Client: The target is a bacterial four-helix bundle protein: MRNYKKYEVWELSHHLVKEIYLVTSQYPKEELFGLISQIRRAAISIPNNIAEGCGRWTDKEFGRFIDISIGSANETEYLLLLSMELNYISKEKYQILSQQLNLIRQKLIQLRKVLGFTQEAGSRKH

The starting design is a 64-residue minibinder: MKRKKRLRKRAKRLYKRKNKAIQKLIKALKRDPDSPEARRERRKYRRRIKRLAAKIKAVRAELS

Folding the sequences together gives this model.
């Protein structure tokens, strides 16, 4: 089985999760079960699905979890953009986090290319 | 029973509506990005969230 801790993209996304917890702790407390919980859930899903995929035996299964991580990175960035528009975070903080998410997304896409297949490849006869 | 207690209750209701709109926006984000319907829904709920946030800001200004 793959060791998820050796993947740079896991390490980057793990670090991002910690930053998002710090940033969202400063949101209005009334958002605890609203925007705070939604951003944290989306952010945590990024490294969790990398780790889950590393527990799989085939590149095809691994790739499915990488696809989930990519979607979670997109959701996280969109909710951070909304956070900036609501004035919960500064434009500068949003730009720093968005750059980190863009790097994570690029590395997830590269990893998926190395795996050689999309979800479509899994529809072949088995 | 003071005006501030009524304003806090109003803010709570507005936050619940905003949370519901955020959940609908997230659902729309998971739909086909090329769908005109999905694009309209994303725009609809993003605007609703911003309107609700403005109402909450006004209520909180009266509380301060």
């Amino acid at each position: 089985m793959r060791n998820y801790k050796k993947y740079e993209v896991w390490e980057l996304s793990h670090h991002l999760v910690k930053e998002i917890y710090l940033v969202t702790s400063q949101y209005p407390k009334e958002e605890l079960f609203g925007l705070i919980s939604q951003i944290r859930r989306a952010a945590i899903s990024i490294p969790n699905n990398i780790a889950e995929g590393c527990g799989r035996w085939t590149d095809k299964e691994f790739g499915r979890f990488i696809d989930i991580s990519i979607g979670s990175a997109n959701e996280t960035e969109y909710l951070l953009l909304l956070s900036m528009e609501l004035n919960y975070i500064s434009k500068e903080k949003y730009q720093i986090l968005s750059q980190q998410l863009n790097l994570i997304r690029q590395k997830l896409i590269q990893l998926r290319k190395v795996l050689g297949f999309t979800q479509e490849a899994g529809s072949r006869k088995h | 029973m003071k005006r501030k207690k009524r304003l806090r209750k109003r803010a709570k209701r507005l936050y619940k509506r905003k949370n519901k709109a955020i959940q609908k926006l997230i659902k729309a984000l998971k739909r086909d990005p090329d769908s005109p319907e999905a694009r309209r829904e994303r725009r609809k709920y993003r605007r609703r969230i911003k309107r609700l946030a403005a109402k909450i800001k006004a209520v909180r200004a009266e509380l301060s």

How does it sit?

Consultant: All structures and binding effects here are computed rather than observed. On binder helix 1, Y15 lies against target E30 and E31, K18 bonds to E31 and Y88, and N19 meets G34. Further along, I22, L25, I26 and L29 cover target L35, Q38, Y78 and L79. On helix 2, I49 contacts target L82 and L86, R46 and K50 pair with E85, and R60 with E30. This is our initial template, the running best against which each trial is compared.

Client: Binder I26 packs against target Q38 and L79. True or false: I26T would cost predicted binding.

Consultant: False; predicted binding is retained, and the template stays. T26 keeps L79 and trades Q38 for E75. This partly polar patch seems to tolerate a smaller branched residue.

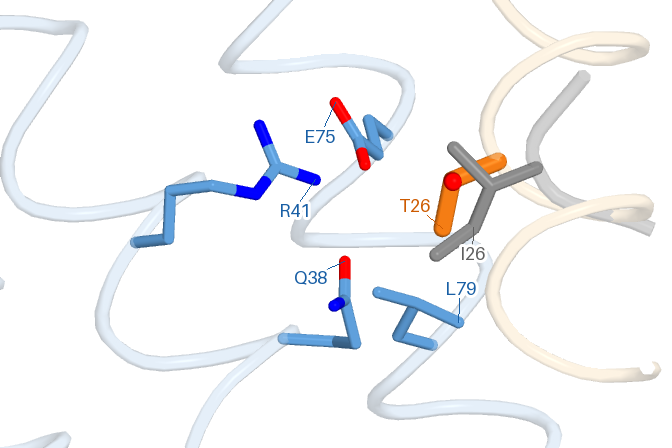
I26T near target Q38, R41, E75 and L79, with the old side chain gray, the new one orange and target residues blue. Throughout, dashed lines are the polar contacts of just the one model drawn; the text counts only contacts that most of the models share.

Client: N19F replaces the binder residue against target G34, and I26V the one against Q38 and L79. Is predicted binding diminished?

Consultant: Yes, so neither is kept. The variant has no reliable docked position, leaving no contacts to explain the loss or separate the substitutions.

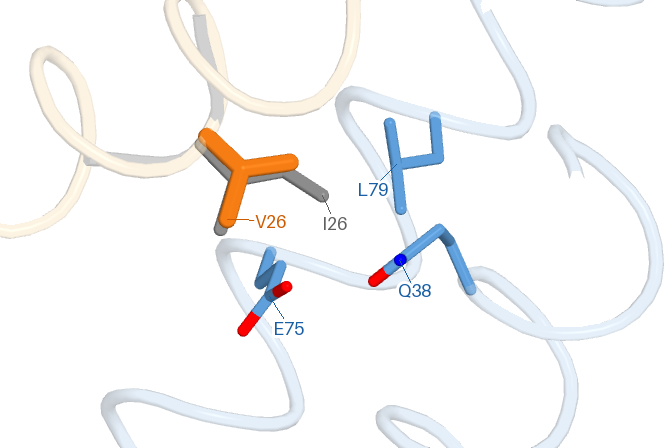
I26V, laid onto the earlier design's pose, near target Q38, E75 and L79.

Client: Binder Y15 rests on target E30 and E31. Classify Y15W as affinity-enhancing, affinity-reducing or neutral in the model.

Consultant: Affinity-enhancing, by a large predicted margin; it becomes the template. W15 keeps those partners and reaches P28. Its broader ring probably covers the proline and the glutamates' carbon stems better, outweighing the loss of binder R60's salt bridge to E30.

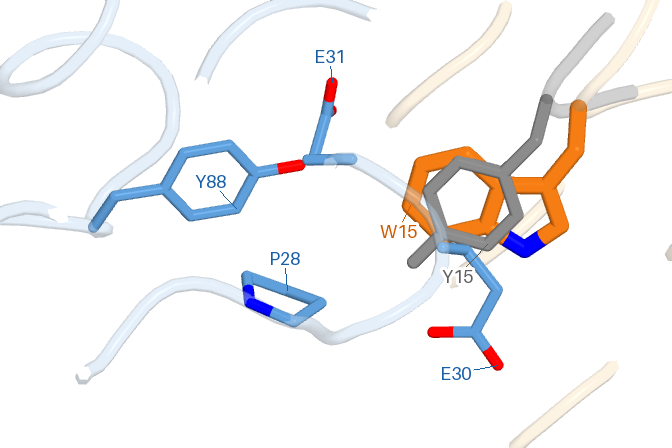
Y15W beside target P28, E30, E31 and Y88.

Client: Binder R46 now touches target Y78 and forms a salt bridge with E85. True or false: R46H would weaken modelled binding.

Consultant: False; modelled binding rises, and H46 joins the template. It hydrogen-bonds to Y78 and E85 and packs against Y78 and L82. A compact polar ring may fit here better than a long, flexible cation.

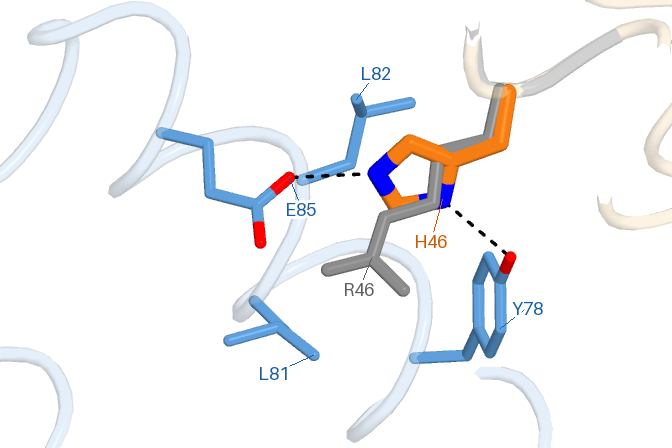
R46H near target Y78, L81, L82 and E85.

Client: I26V shortens the binder residue against target Q38 and L79, while K50L removes a salt bridge to E85. Is predicted binding diminished?

Consultant: No, it is enhanced, and both enter the template. V26 keeps the same partners, L50 only grazes L82, E85 and L86, and binder K18 gains contact with L86. Leucine may suit that leucine-rich edge, but neither substitution can take sole credit.

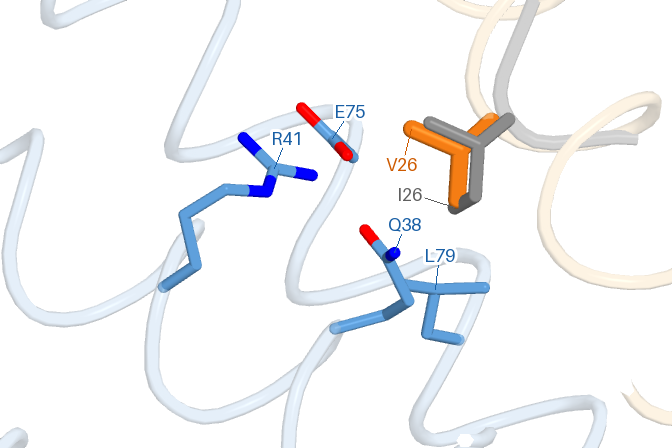
I26V near target Q38, R41, E75 and L79.

Client: Binder N19 meets target G34, and R42 brushes Y78. How would you classify N19Q with R42E?

Consultant: Strongly affinity-reducing in the prediction; the template stands. Q19 merely skims E31, G34 and L35, E42 stays marginal, and binder K18 loses L86 and Y88. Helix 1 may be shifted, or the charge reversal may suit this acidic surface poorly.

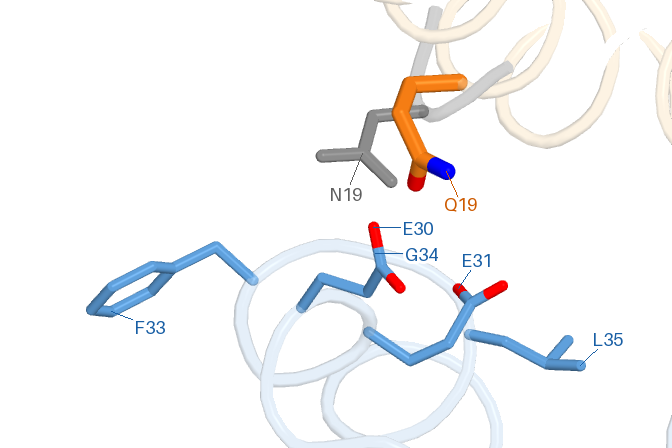
N19Q near target E30, E31, F33, G34 and L35.

Client: Take R42K, at that faint contact with target Y78, plus I49M, where isoleucine packs against L82 and L86. True or false: predicted binding is lost.

Consultant: False; it holds about level, and the template is unchanged. K42 settles against Y78, while M49 keeps L82 but gives up L86. Both preserve the original chemistry, which may explain the tolerance.

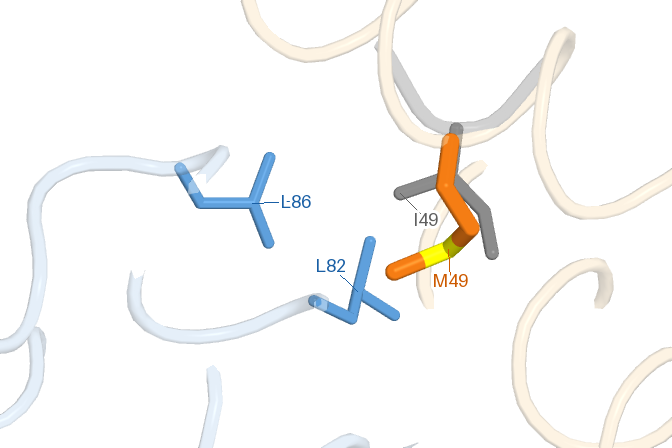
I49M beside target L82 and L86.

Client: Binder W15 covers target E30 and E31. Is modelled binding diminished with W15R?

Consultant: Yes, so tryptophan stays. R15 packs only against E30 and forms no salt bridge, while binder K18 loses L86 and Y88. Despite the acidic neighbours, ring surface appears more useful here than positive charge.

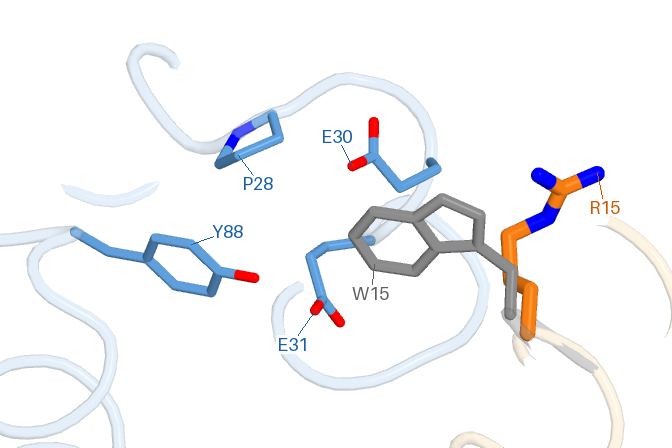
W15R near target P28, E30, E31 and Y88.

Client: Binder H46 bonds to target Y78 and E85, and L50 grazes L82, E85 and L86. Classify H46Q with L50A.

Consultant: Affinity-reducing, with a large predicted drop; neither is adopted. Q46 keeps Y78 but loses the E85 bond, and A50 makes no consistent contact. Helix 2's hold probably loosens, though either substitution could be responsible.

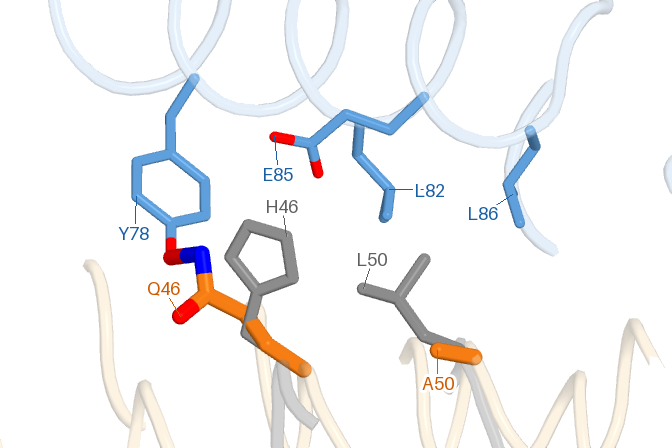
H46Q and L50A near target Y78, L82, E85 and L86.

Client: Binder L25 lies against target Y78. True or false: L25I would cost predicted binding.

Consultant: True, and heavily, so leucine remains. I25 still touches Y78, but binder K18 loses Y88, I22 loses G34, and L29 loses L79. Branching next to the backbone may change how helix 1 seats, spreading the effect along the interface.

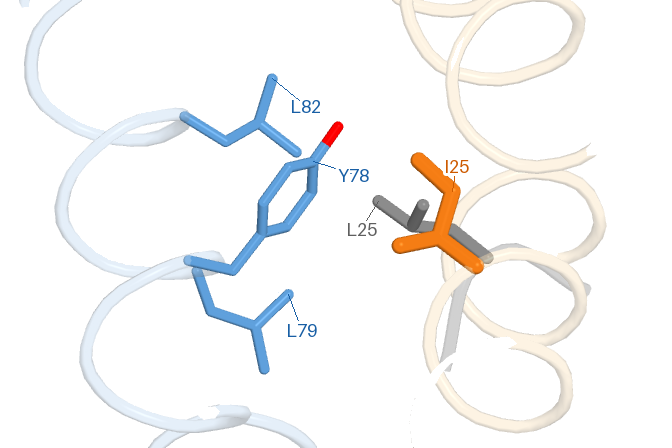
L25I beside target Y78, L79 and L82.

Client: Now pair L25I, against target Y78, with L50V, where leucine skims L82, E85 and L86. Is predicted binding diminished?

Consultant: Yes, greatly, and the template stays. I25 keeps Y78, V50 only brushes E85, and binder K18 and I22 again lose contacts. L25I alone gives a large drop, so this says little about valine.

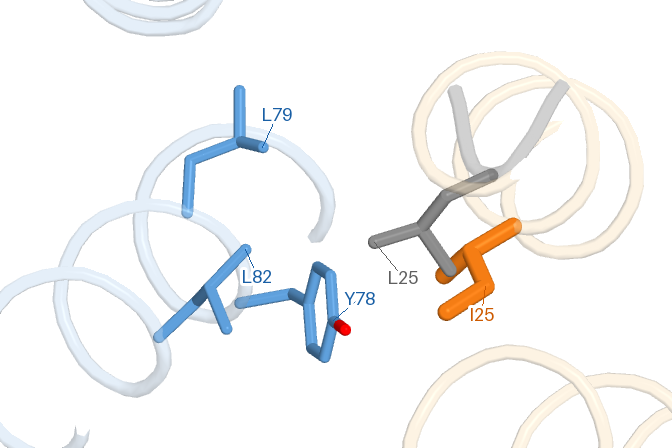
L25I, in the variant also carrying L50V, near target Y78, L79 and L82.

Client: Binder L50 sits lightly by target L82, E85 and L86. Classify L50Y.

Consultant: Affinity-reducing in the model, so L50 is kept. Y50 packs against E85 and L86, but binder K18 loses L86. The bulky ring may gain its own contacts at the expense of the overall fit.

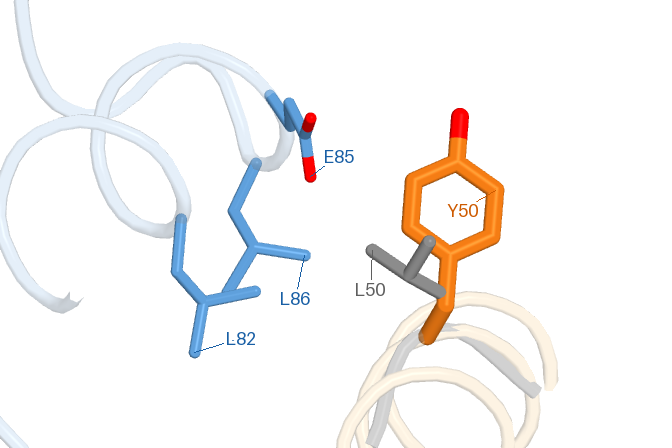
L50Y near target L82, E85 and L86.

Client: Binder L25 touches target Y78, and K30 sits near the similarly charged R41. True or false: L25F with K30R would weaken predicted binding.

Consultant: True; the template stands. F25 leaves Y78 for L79 and L82, and binder H46 also loses Y78. R30 gains a salt bridge to E75 but remains near R41. Uncovering Y78 is a plausible cause, though the substitutions are not separated.

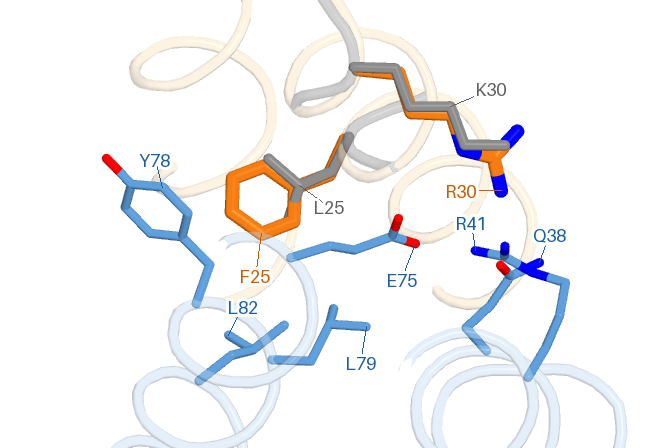
L25F and K30R near target Q38, R41, E75, Y78, L79 and L82.

Client: N19H changes the binder residue against target G34, and R42F the one brushing Y78. Is modelled binding diminished?

Consultant: Yes, sharply, so neither is carried forward. H19 keeps G34 and hydrogen-bonds to the E30 backbone, and F42 packs against Y78. However, binder I22 loses G34, V26 loses Q38, and L29 loses L79. Either ring could be nudging helix 1 out of place.

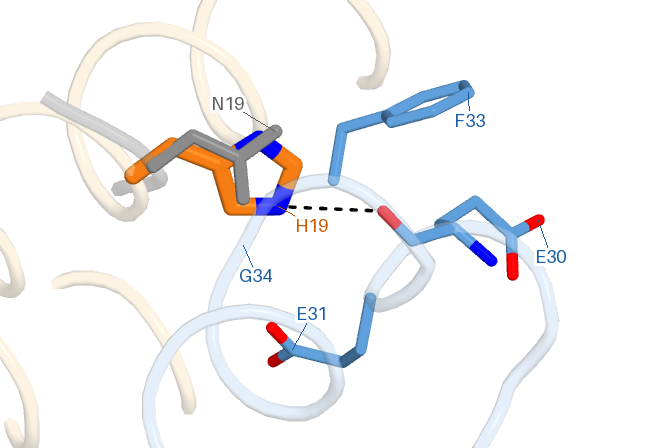
N19H near target E30, E31, F33 and G34.

Client: Classify N19M alone, again replacing the asparagine against target G34.

Consultant: Neutral in the prediction, leaving the template as it is. M19 packs against F33 instead. Asparagine therefore seems dispensable, perhaps because a flexible nonpolar chain can find another resting place.

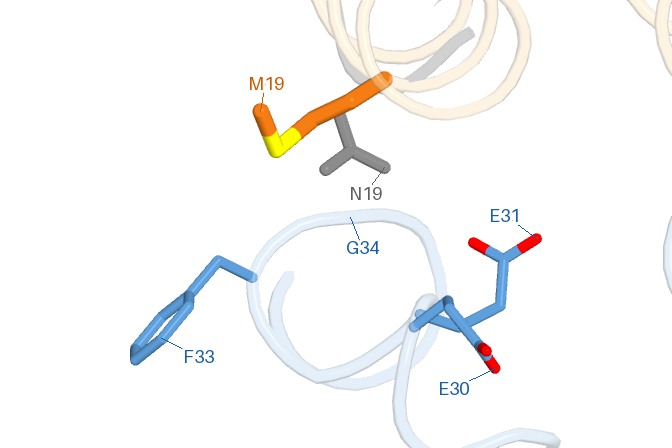
N19M near target E30, E31, F33 and G34.

Client: Binder L29 contacts target E75, Y78 and L79. True or false: L29I would cost predicted binding.

Consultant: False; predicted binding is about the same, and L29 stays. I29 keeps E75 and Y78 but releases L79. Near the end of the helix, there may be more room for altered branching than at position 25.

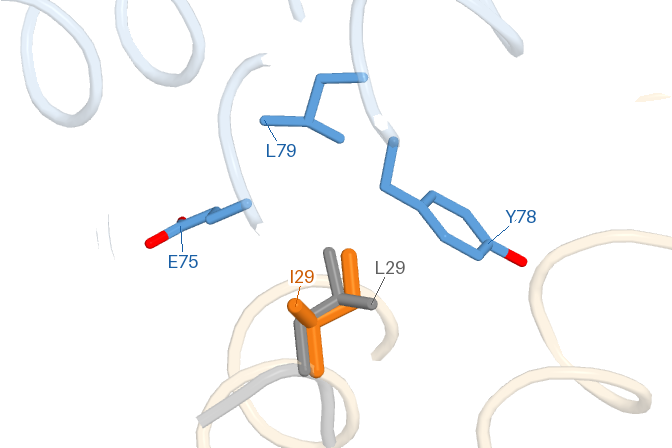
L29I beside target E75, Y78 and L79.

Client: Which design is best overall?

Consultant: The one carrying Y15W, I26V, R46H and K50L. Its interface is confidently modelled, and its predicted binding is far better than the start's: MKRKKRLRKRAKRLWKRKNKAIQKLVKALKRDPDSPEARRERRKYHRRILRLAAKIKAVRAELS

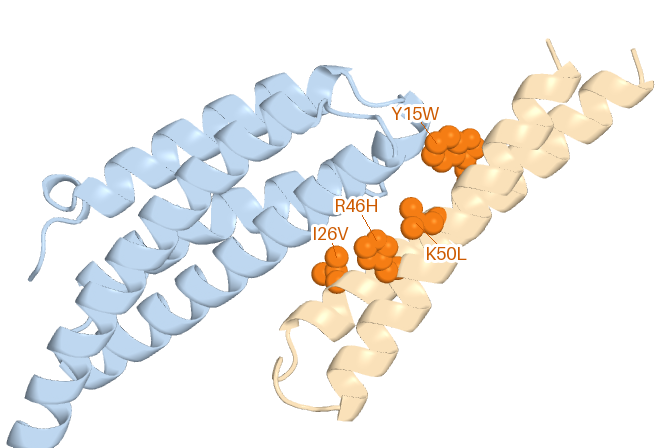
The whole final complex, with the target pale blue, the binder pale orange and side chains that differ from the start as orange spheres.

Client: So what does this target want from a binder?

Consultant: The predictions favor tryptophan at binder position 15, over target E30 and E31, and a compact hydrogen-bonding histidine at 46, between Y78 and E85. They particularly favor leucine at 25, against Y78. Aliphatic residues at 22, 26, 29 and 49 cover the surface around target L35, L79, L82 and L86, with some latitude at 26, 29 and 49. Valine at 26 and leucine at 50 are supported as a pair. Binder K18 is never varied, but its contacts with target L86 or Y88 disappear in several variants predicted to be weaker.

The predictions argue against arginine at 15, isoleucine at 25 and tyrosine at 50. Rings at 19, phenylalanine at 25 or 42, glutamate at 42, and the pairing of Q46 with A50 are also suspect, though none is isolated. Overall, they favor side chains that fit while keeping helix 1 seated, since an added bond or contact often comes with losses elsewhere.